# Tuning an antibody Fv against an Enterococcus protein

The target is an immunoglobulin-like domain-containing protein from Enterococcus, possibly a single domain of it. The site spans several strands and neighboring loops, and its surface is largely polar.

Target sequence: MLEAYGAVLPNEYTIGESYITGKYIGGVAKARIAINGTPQALGGTFDSGLFKYYVGANKIKIDDQVTMTAYDINNRVLESNKSIVVRNNKVGEIDG

Starting Fv: VH: QVQLQQSGPGLVKPSQTLSLTCAISGDSISSTGALWNWIRQSPSRGLEWLGRINLGENPINDYALSVKSRITINPDTSKNQFSLQLNSVTPEDTAVYYCARQNTSKKPSIDIWGQGTLVTVSS VL: DIQMTQSPSSLSASVGDRVTITCRASQTIKKVLAWYQQKPGKAPKLLIYAASKLHSGVPSRFSGSGSGTDFTLTISSLQPEDFATYYCQQNAGMPTFGQGTKVEIK

Predicted starting complex, target first:
Amino acid sequence: MLEAYGAVLPNEYTIGESYITGKYIGGVAKARIAINGTPQALGGTFDSGLFKYYVGANKIKIDDQVTMTAYDINNRVLESNKSIVVRNNKVGEIDG
Amino acid sequence: QVQLQQSGPGLVKPSQTLSLTCAISGDSISSTGALWNWIRQSPSRGLEWLGRINLGENPINDYALSVKSRITINPDTSKNQFSLQLNSVTPEDTAVYYCARQNTSKKPSIDIWGQGTLVTVSS
Amino acid sequence: DIQMTQSPSSLSASVGDRVTITCRASQTIKKVLAWYQQKPGKAPKLLIYAASKLHSGVPSRFSGSGSGTDFTLTISSLQPEDFATYYCQQNAGMPTFGQGTKVEIK
């Protein structure tokens, strides 16, 4: 089997959003996040260079370290430990 | 007390498969609060994480990029054990191999280590 | 991958000295860092998790600090049993270790 290549380019994640989103390259078919080192579910939808990974609105807290690992269709790691920037509000959003 | 007891041969010929077993006492291979790791140590590479598993609804079977094409870690729930297989070994794989428990709940850390097994890859 | 770089590689110290070891991550790991002590022929022993929290049974002369990319292990008054090699380890995802710092008797 030829060695596969791939990477994810995650957008910043805003507290309260249901998905982590971003771009990807190469053979990425699945992803998993780790929250403070604890791995979460394997999943995500990867299509046409864009991805969505479901987290739910209440799973990630502002001070959490969040990393993403990218996998191919055979569950082999393509890229590990990609940091996700976590923030409280989107740029320009009014805090009420 | 949680203890990890390693077993397996200490001498392996180049191109063969390195095979080690880690027996768990005082905890369960199926624990939802633990990940079961293999780590090795050599003078030239230092401490190097190889992979980990966890059993559950979201099973984990993660391998380090450096060995992902050659490594397999398998559970044996009936014996409360997990194994390491590393294929196509070379002298560069000579190291002390450790199994280790990673706590994922209140105090997340790799907190329990096996005694270590020196594996020499030589003709 | 997240590279962990320790400094110094070795140091010589006397009983009673204050010893400081540093660890730098190639990208932020916030506080998801552990420190280990290893003596010859033995497995590593956990000292500190979450950058600054002492593992059960670890003497209070050990302390950790830092967040983000720069971390420090301090031994406030070195004891004879503290001559060992110390490793940092990031646990923010798939673990990686520093190369170690050997603390030797002067």

Every structure and binding outcome here comes from computation, not from experiment. Binder residues are marked HC (heavy chain) or LC (light chain), and unmarked residues belong to the target. Numbering runs sequentially along each chain rather than following an antibody scheme. Each round mutates the template, the best design so far, and is compared with it.

## Round 1

What does LC Asn91→Arg/Gly93→Val do to the starting design?

Result: Predicted affinity decreases, and the template stays. Both original CDR-L3 residues lightly touch the target near Gly37. Larger side chains may crowd this loop, but the variant cannot be placed reliably, and neither mutation is tested alone.

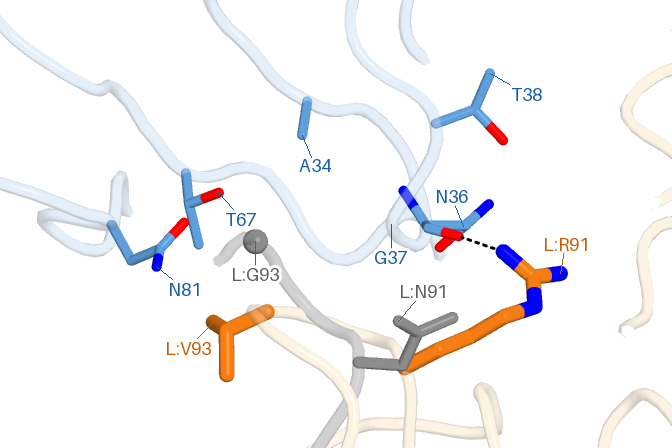
LC Asn91→Arg/Gly93→Val, with old side chains in gray, new ones in orange, and target residues including Asn36, Gly37 and Asn81 in blue. The close-ups each come from a single predicted structure, whose polar contacts are dashed; the text goes by what most predictions agree on, which may be fewer bonds.

## Round 2

How does LC Met94→Trp affect binding?

Result: Predicted affinity increases greatly, and this variant becomes the template. In CDR-L3, methionine rests against Thr69, Val77 and Ser80, with a backbone hydrogen bond to Asn81. Tryptophan lies against Ser80 and Asn81 and hydrogen-bonds to Ser80. Its broad ring probably covers this strand surface better, outweighing the loss of HC Asp62's salt bridge with Arg32 and hydrogen bond to Tyr71.

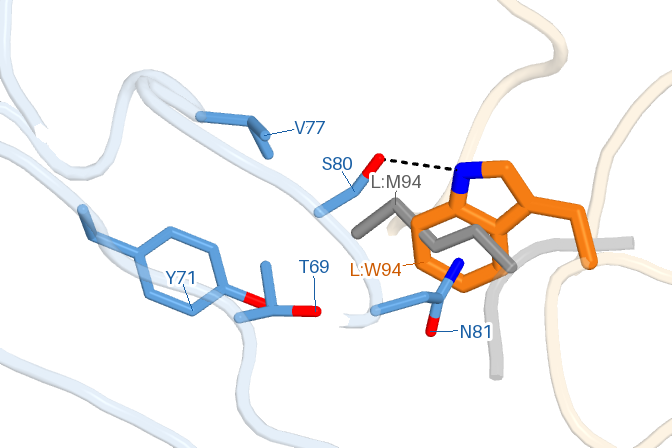
LC Met94→Trp beside target Thr69, Val77, Ser80 and Asn81.

## Round 3

What follows from pairing HC Pro108→Thr/LC Asn91→Ser?

Result: The pair is expected to help, and both mutations enter the template. The CDR-H3 proline only grazes Thr38, whereas threonine hydrogen-bonds to the Asn36 backbone and fits against Gly37 and Thr38. LC Ser91, like the asparagine before it, just brushes Asn36 and Gly37. Threonine's hydroxyl plausibly suits the loop's exposed backbone, though this round does not separate the two mutations.

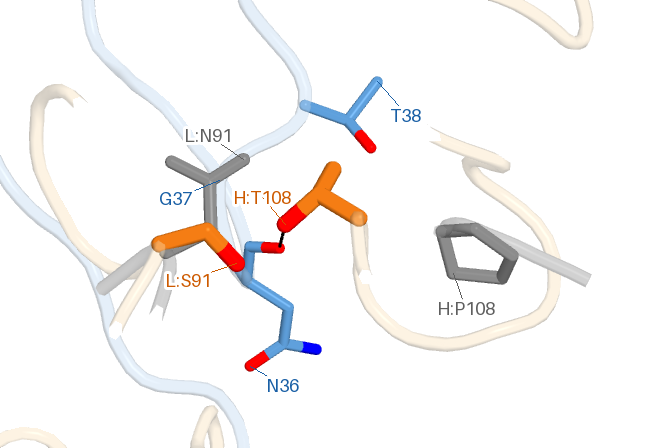
HC Pro108→Thr/LC Asn91→Ser near target Asn36, Gly37 and Thr38.

## Round 4

How does HC Thr108→Tyr/LC Thr28→Ile compare with the template?

Result: It is predicted to bind far worse and is dropped. In the template, HC Thr108 sits against the Asn36–Thr38 loop, and the backbone of LC Thr28 in CDR-L1 hydrogen-bonds to Gln65. The variant yields no trustworthy complex, so crowding by the tyrosine ring is only a guess.

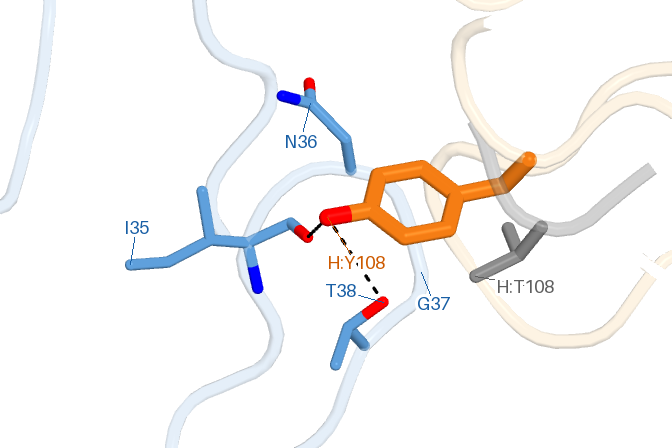
HC Thr108→Tyr beside target Ile35, Asn36, Gly37 and Thr38.

## Round 5

What happens with LC Trp94→Met?

Result: Predicted affinity decreases sharply, so tryptophan stays. In this template its ring covers Val77 and Ser80. Methionine recovers its earlier contacts, including Thr69 and Asn81, while HC Thr108 loses its bond to the Asn36 backbone. A flexible chain that reaches more residues apparently cannot replace a broad, rigid ring.

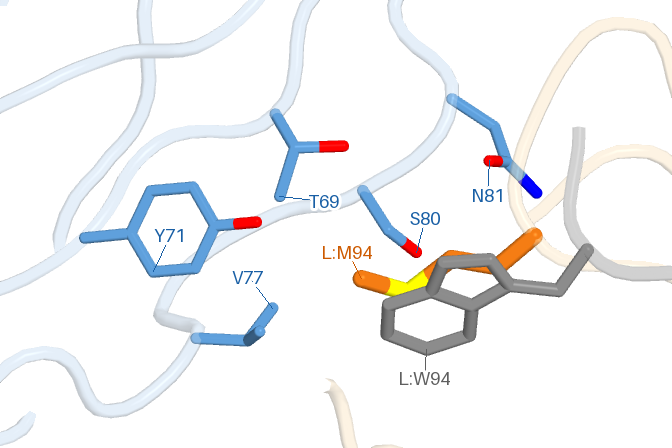
LC Trp94→Met near target Thr69, Val77, Ser80 and Asn81.

## Round 6

What is the effect of HC Thr108→Ala/LC Trp94→Met?

Result: The combination is expected to hurt greatly, and neither mutation is kept. Alanine still touches Gly37 but has no hydroxyl for the Asn36 backbone and loses Thr38. Methionine makes the same contacts as in round 5. Because it causes a large predicted loss alone, alanine's share is unclear.

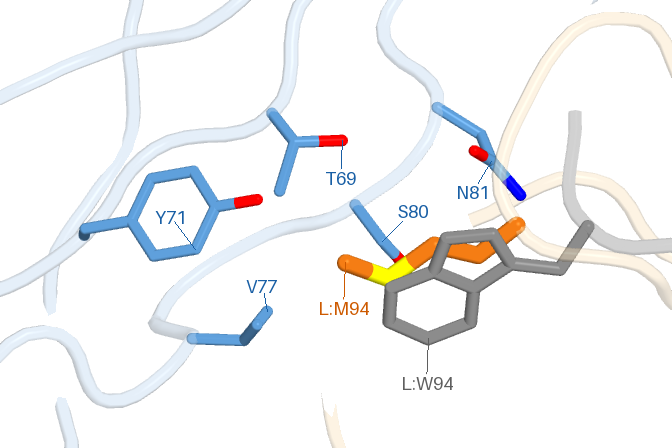
LC Trp94→Met with target Thr69, Tyr71, Val77, Ser80 and Asn81.

## Round 7

How does HC Thr104→Leu/LC Thr28→Ile fare?

Result: This variant is predicted to bind worse, leaving the template unchanged. HC position 104 in CDR-H3 still leans on Thr38, and LC position 28 keeps its backbone bond to Gln65. Other LC residues even gain contact with Gln65, so the contacts do not explain the decline.

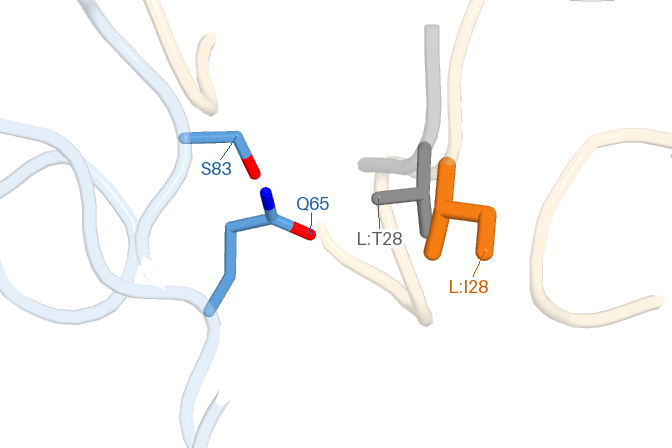
LC Thr28→Ile near target Gln65 and Ser83.

## Round 8

What does HC Thr108→Gln change?

Result: Predicted affinity decreases, and threonine is retained. Glutamine stays against Gly37 but hydrogen-bonds to Thr38 instead of the Asn36 backbone. Polarity alone seems insufficient: threonine's short, branched side chain probably places its donor where this loop can best use it.

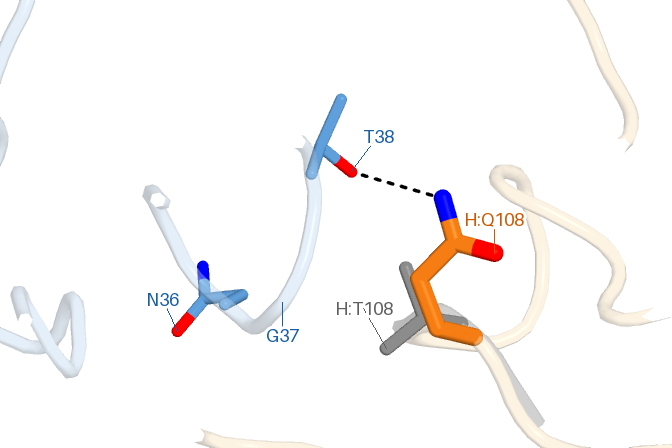
HC Thr108→Gln beside target Asn36, Gly37 and Thr38.

## Round 9

How does the design respond to LC Thr28→Leu/Ala92→Glu?

Result: A large decrease in predicted affinity rules the pair out. The template residues hydrogen-bond through their backbones, LC Thr28 to Gln65 and LC Ala92 to Thr67. No dependable binding geometry emerges for the variant. Glutamate may force bulk and charge into a close approach by CDR-L3, although leucine could also contribute.

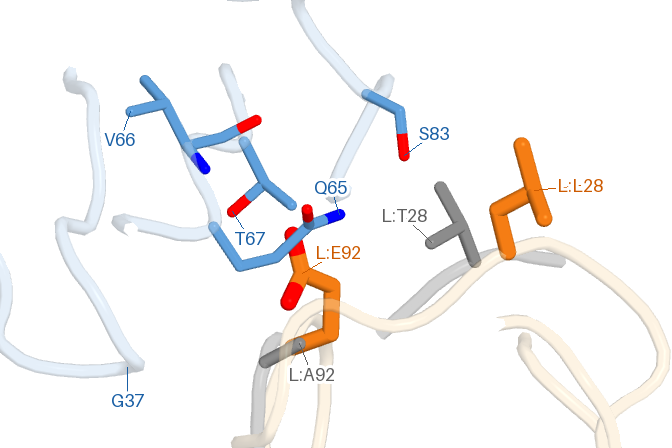
LC Thr28→Leu/Ala92→Glu laid onto the earlier design's pose, near target Gly37, Gln65 and Thr67.

## Round 10

What comes of HC Pro59→Val?

Result: Predicted affinity is about the same, and the template stays. The CDR-H2 proline makes a backbone hydrogen bond to Arg32, while valine hardly reaches that residue. This suggests that neither the bond nor proline's rigidity contributes much.

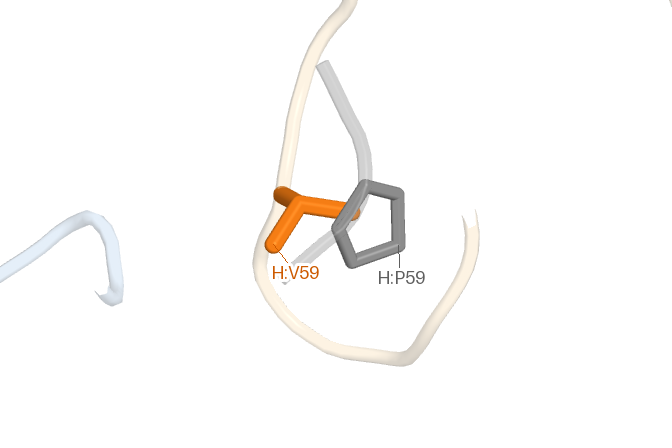
HC Pro59→Val, with no target residue close enough to be drawn.

## Round 11

What is expected of LC Val32→Asp?

Result: The mutation is expected to hurt badly and is discarded. This CDR-L1 valine rests against Asn36, and with aspartate the complex cannot be modelled with confidence. Burying a carboxylate may be costly, and the target's Asp63 and Asp64, which lie near CDR-L1, could repel it.

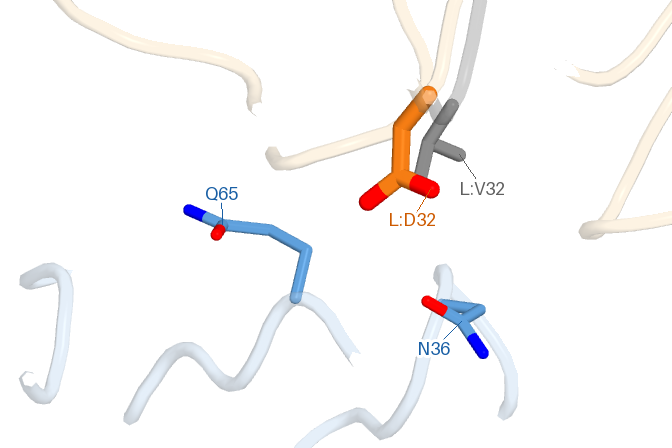
LC Val32→Asp laid onto the earlier design's pose, beside target Asn36 and Gln65.

## Round 12

Where does HC Arg52→Gly/LC Ile29→Leu leave the design?

Result: It is predicted to bind worse, so neither mutation carries forward. The CDR-H2 arginine skims Gly37 and Pro39, whereas glycine makes no lasting contact. LC position 29 remains marginal to Gln65. Elsewhere, HC Asp62 gains contact with Tyr71 and Val77, but HC Lys107 loses its packing against Asn36, LC Lys30 against Gln65, and LC Trp94 against Val77. The cost may come from this wider shift.

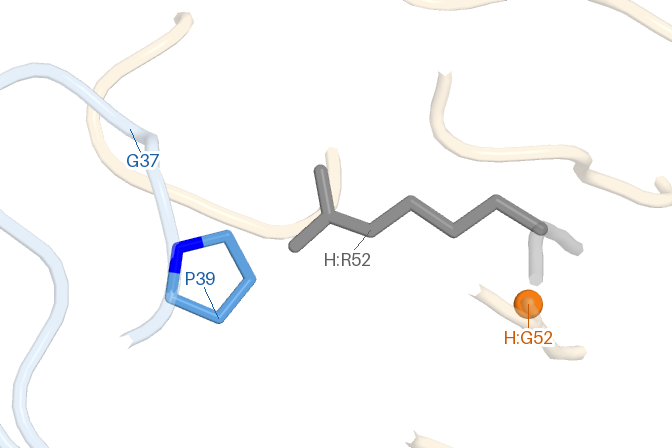
HC Arg52→Gly near target Gly37 and Pro39.

## Round 13

What does LC Val32→Leu/Ser91→Asp do?

Result: Predicted affinity decreases steeply, and the template holds. LC Val32 contacts Asn36, while LC Ser91 lies at the edge of Asn36 and Gly37. The variant has no reliable docked arrangement. Extra bulk or negative charge may fit poorly beside this loop, but the two effects cannot be separated.

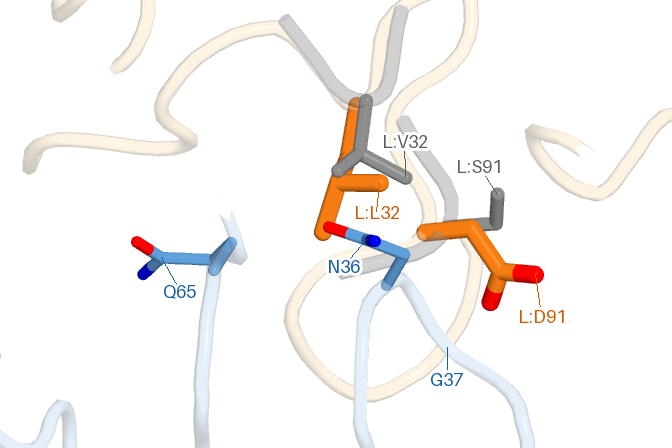
LC Val32→Leu/Ser91→Asp laid onto the earlier design's pose, near target Asn36, Gly37 and Gln65.

## Round 14

How does HC Pro59→Asp/LC Ile29→Met fare?

Result: The variant is predicted to bind better and becomes the template. Aspartate replaces proline's backbone bond to Arg32 with a salt bridge. Its neighbor HC Ile60 leaves Pro39 for Tyr71 and gains a backbone bond to Arg32, while HC Arg52 settles against Pro39. LC Met29, like isoleucine, only grazes Gln65. Since valine at HC position 59 makes little difference, charge pairing is a plausible explanation, though aspartate is never tested alone.

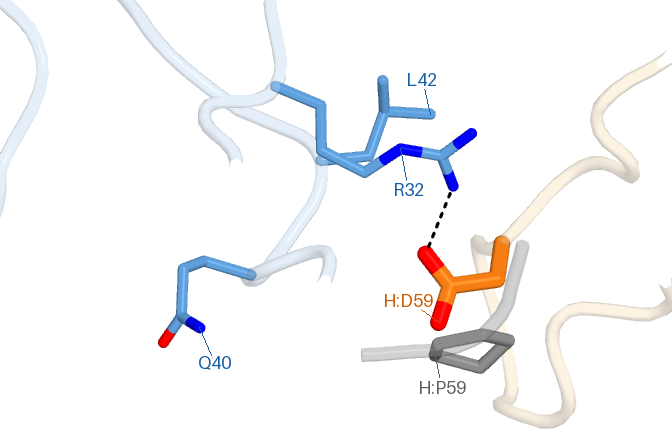
HC Pro59→Asp near target Arg32, Gln40 and Leu42, with the old binder laid onto the new pose.

## Round 15

What is the effect of LC Gly93→Asn?

Result: Predicted binding is essentially unchanged, and glycine stays. Where glycine scarcely meets Asn81, asparagine hydrogen-bonds to it and lies against both it and Ala34. The new interactions may only repay the cost of stripping water from the amide.

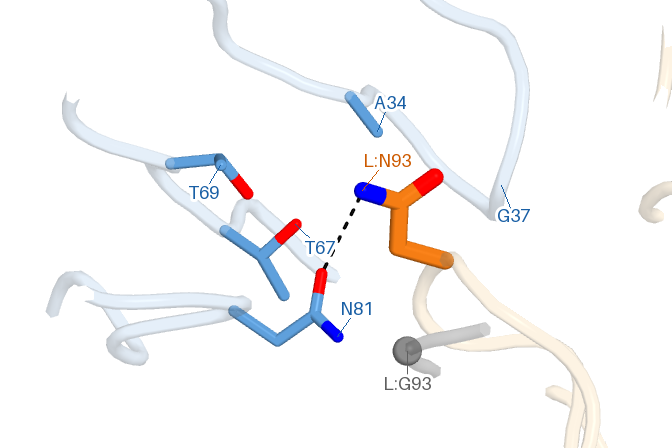
LC Gly93→Asn among target Ala34, Gly37, Thr67 and Asn81.

## Round 16

What happens with HC Arg52→Tyr/LC Trp94→Asn?

Result: The pair is predicted to bind much worse and is set aside. Tyrosine preserves arginine's contact with Pro39, but asparagine gives up tryptophan's coverage of Val77 and Ser80 and only brushes Asn81. The HC Asp59 salt bridge with Arg32 also disappears. Losing the ring probably matters, as in round 5, though tyrosine may add to the cost.

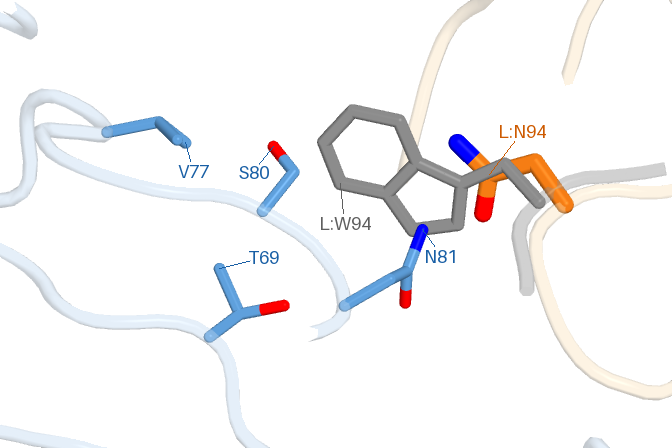
LC Trp94→Asn beside target Thr69, Val77, Ser80 and Asn81.

## Round 17

How does HC Asn58→Arg/LC Gly93→Asn compare with the template?

Result: Predicted affinity holds roughly level, and neither mutation is adopted. HC position 58 in CDR-H2 only skims Leu42 with either side chain. LC Asn93 repeats its contacts with Ala34 and Asn81, again without a clear predicted benefit.

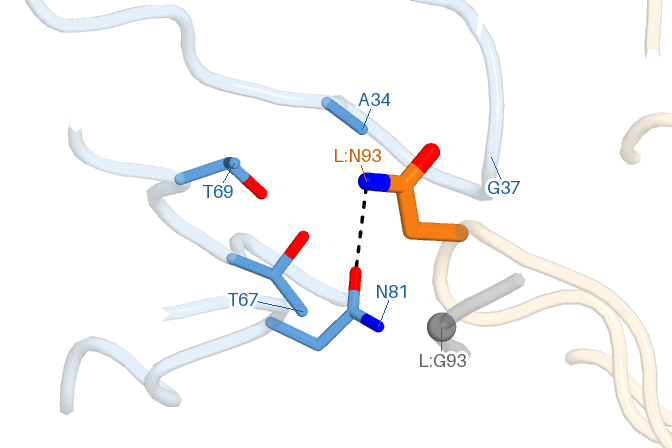
LC Gly93→Asn near target Ala34, Thr67, Thr69 and Asn81.

## The best design

The round 14 template is the best overall and is predicted to bind far better than the start, with a confidently modelled interface. It carries HC Pro59→Asp/Pro108→Thr and LC Ile29→Met/Asn91→Ser/Met94→Trp.

Final Fv: VH: QVQLQQSGPGLVKPSQTLSLTCAISGDSISSTGALWNWIRQSPSRGLEWLGRINLGENDINDYALSVKSRITINPDTSKNQFSLQLNSVTPEDTAVYYCARQNTSKKTSIDIWGQGTLVTVSS VL: DIQMTQSPSSLSASVGDRVTITCRASQTMKKVLAWYQQKPGKAPKLLIYAASKLHSGVPSRFSGSGSGTDFTLTISSLQPEDFATYYCQQSAGWPTFGQGTKVEIK

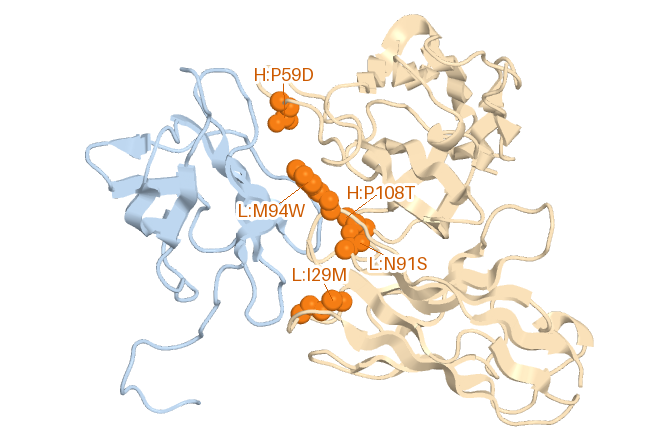
The whole final complex, with the target in pale blue, the binder in pale orange, and side chains that differ from the start as orange spheres.

## What this target wants

The predictions most clearly favor tryptophan at LC position 94, spread over Val77, Ser80 and Asn81. At HC position 108 they favor threonine, a compact hydrogen-bond donor for the Asn36 backbone. They also appear to favor acidic side chains facing Arg32, which forms salt bridges with HC Asp59 and HC Asp62, although that evidence comes from a paired mutation.

Around these positions, HC Leu35, HC Arg52 and HC Asn54 meet Pro39, and HC Thr104 meets Thr38. LC Lys30 lies along Asp63–Gln65, while the compact LC Val32, LC Ser91 and LC Ala92 fit beside Asn36, Gly37 and Gln65.

The predictions argue against aspartate at LC position 32, glutamine at HC position 108, and giving up the LC tryptophan. Paired mutations also suggest avoiding bulky or charged side chains at LC positions 91 and 92. Extra contacts, such as those of LC Asn93, do not by themselves raise predicted affinity.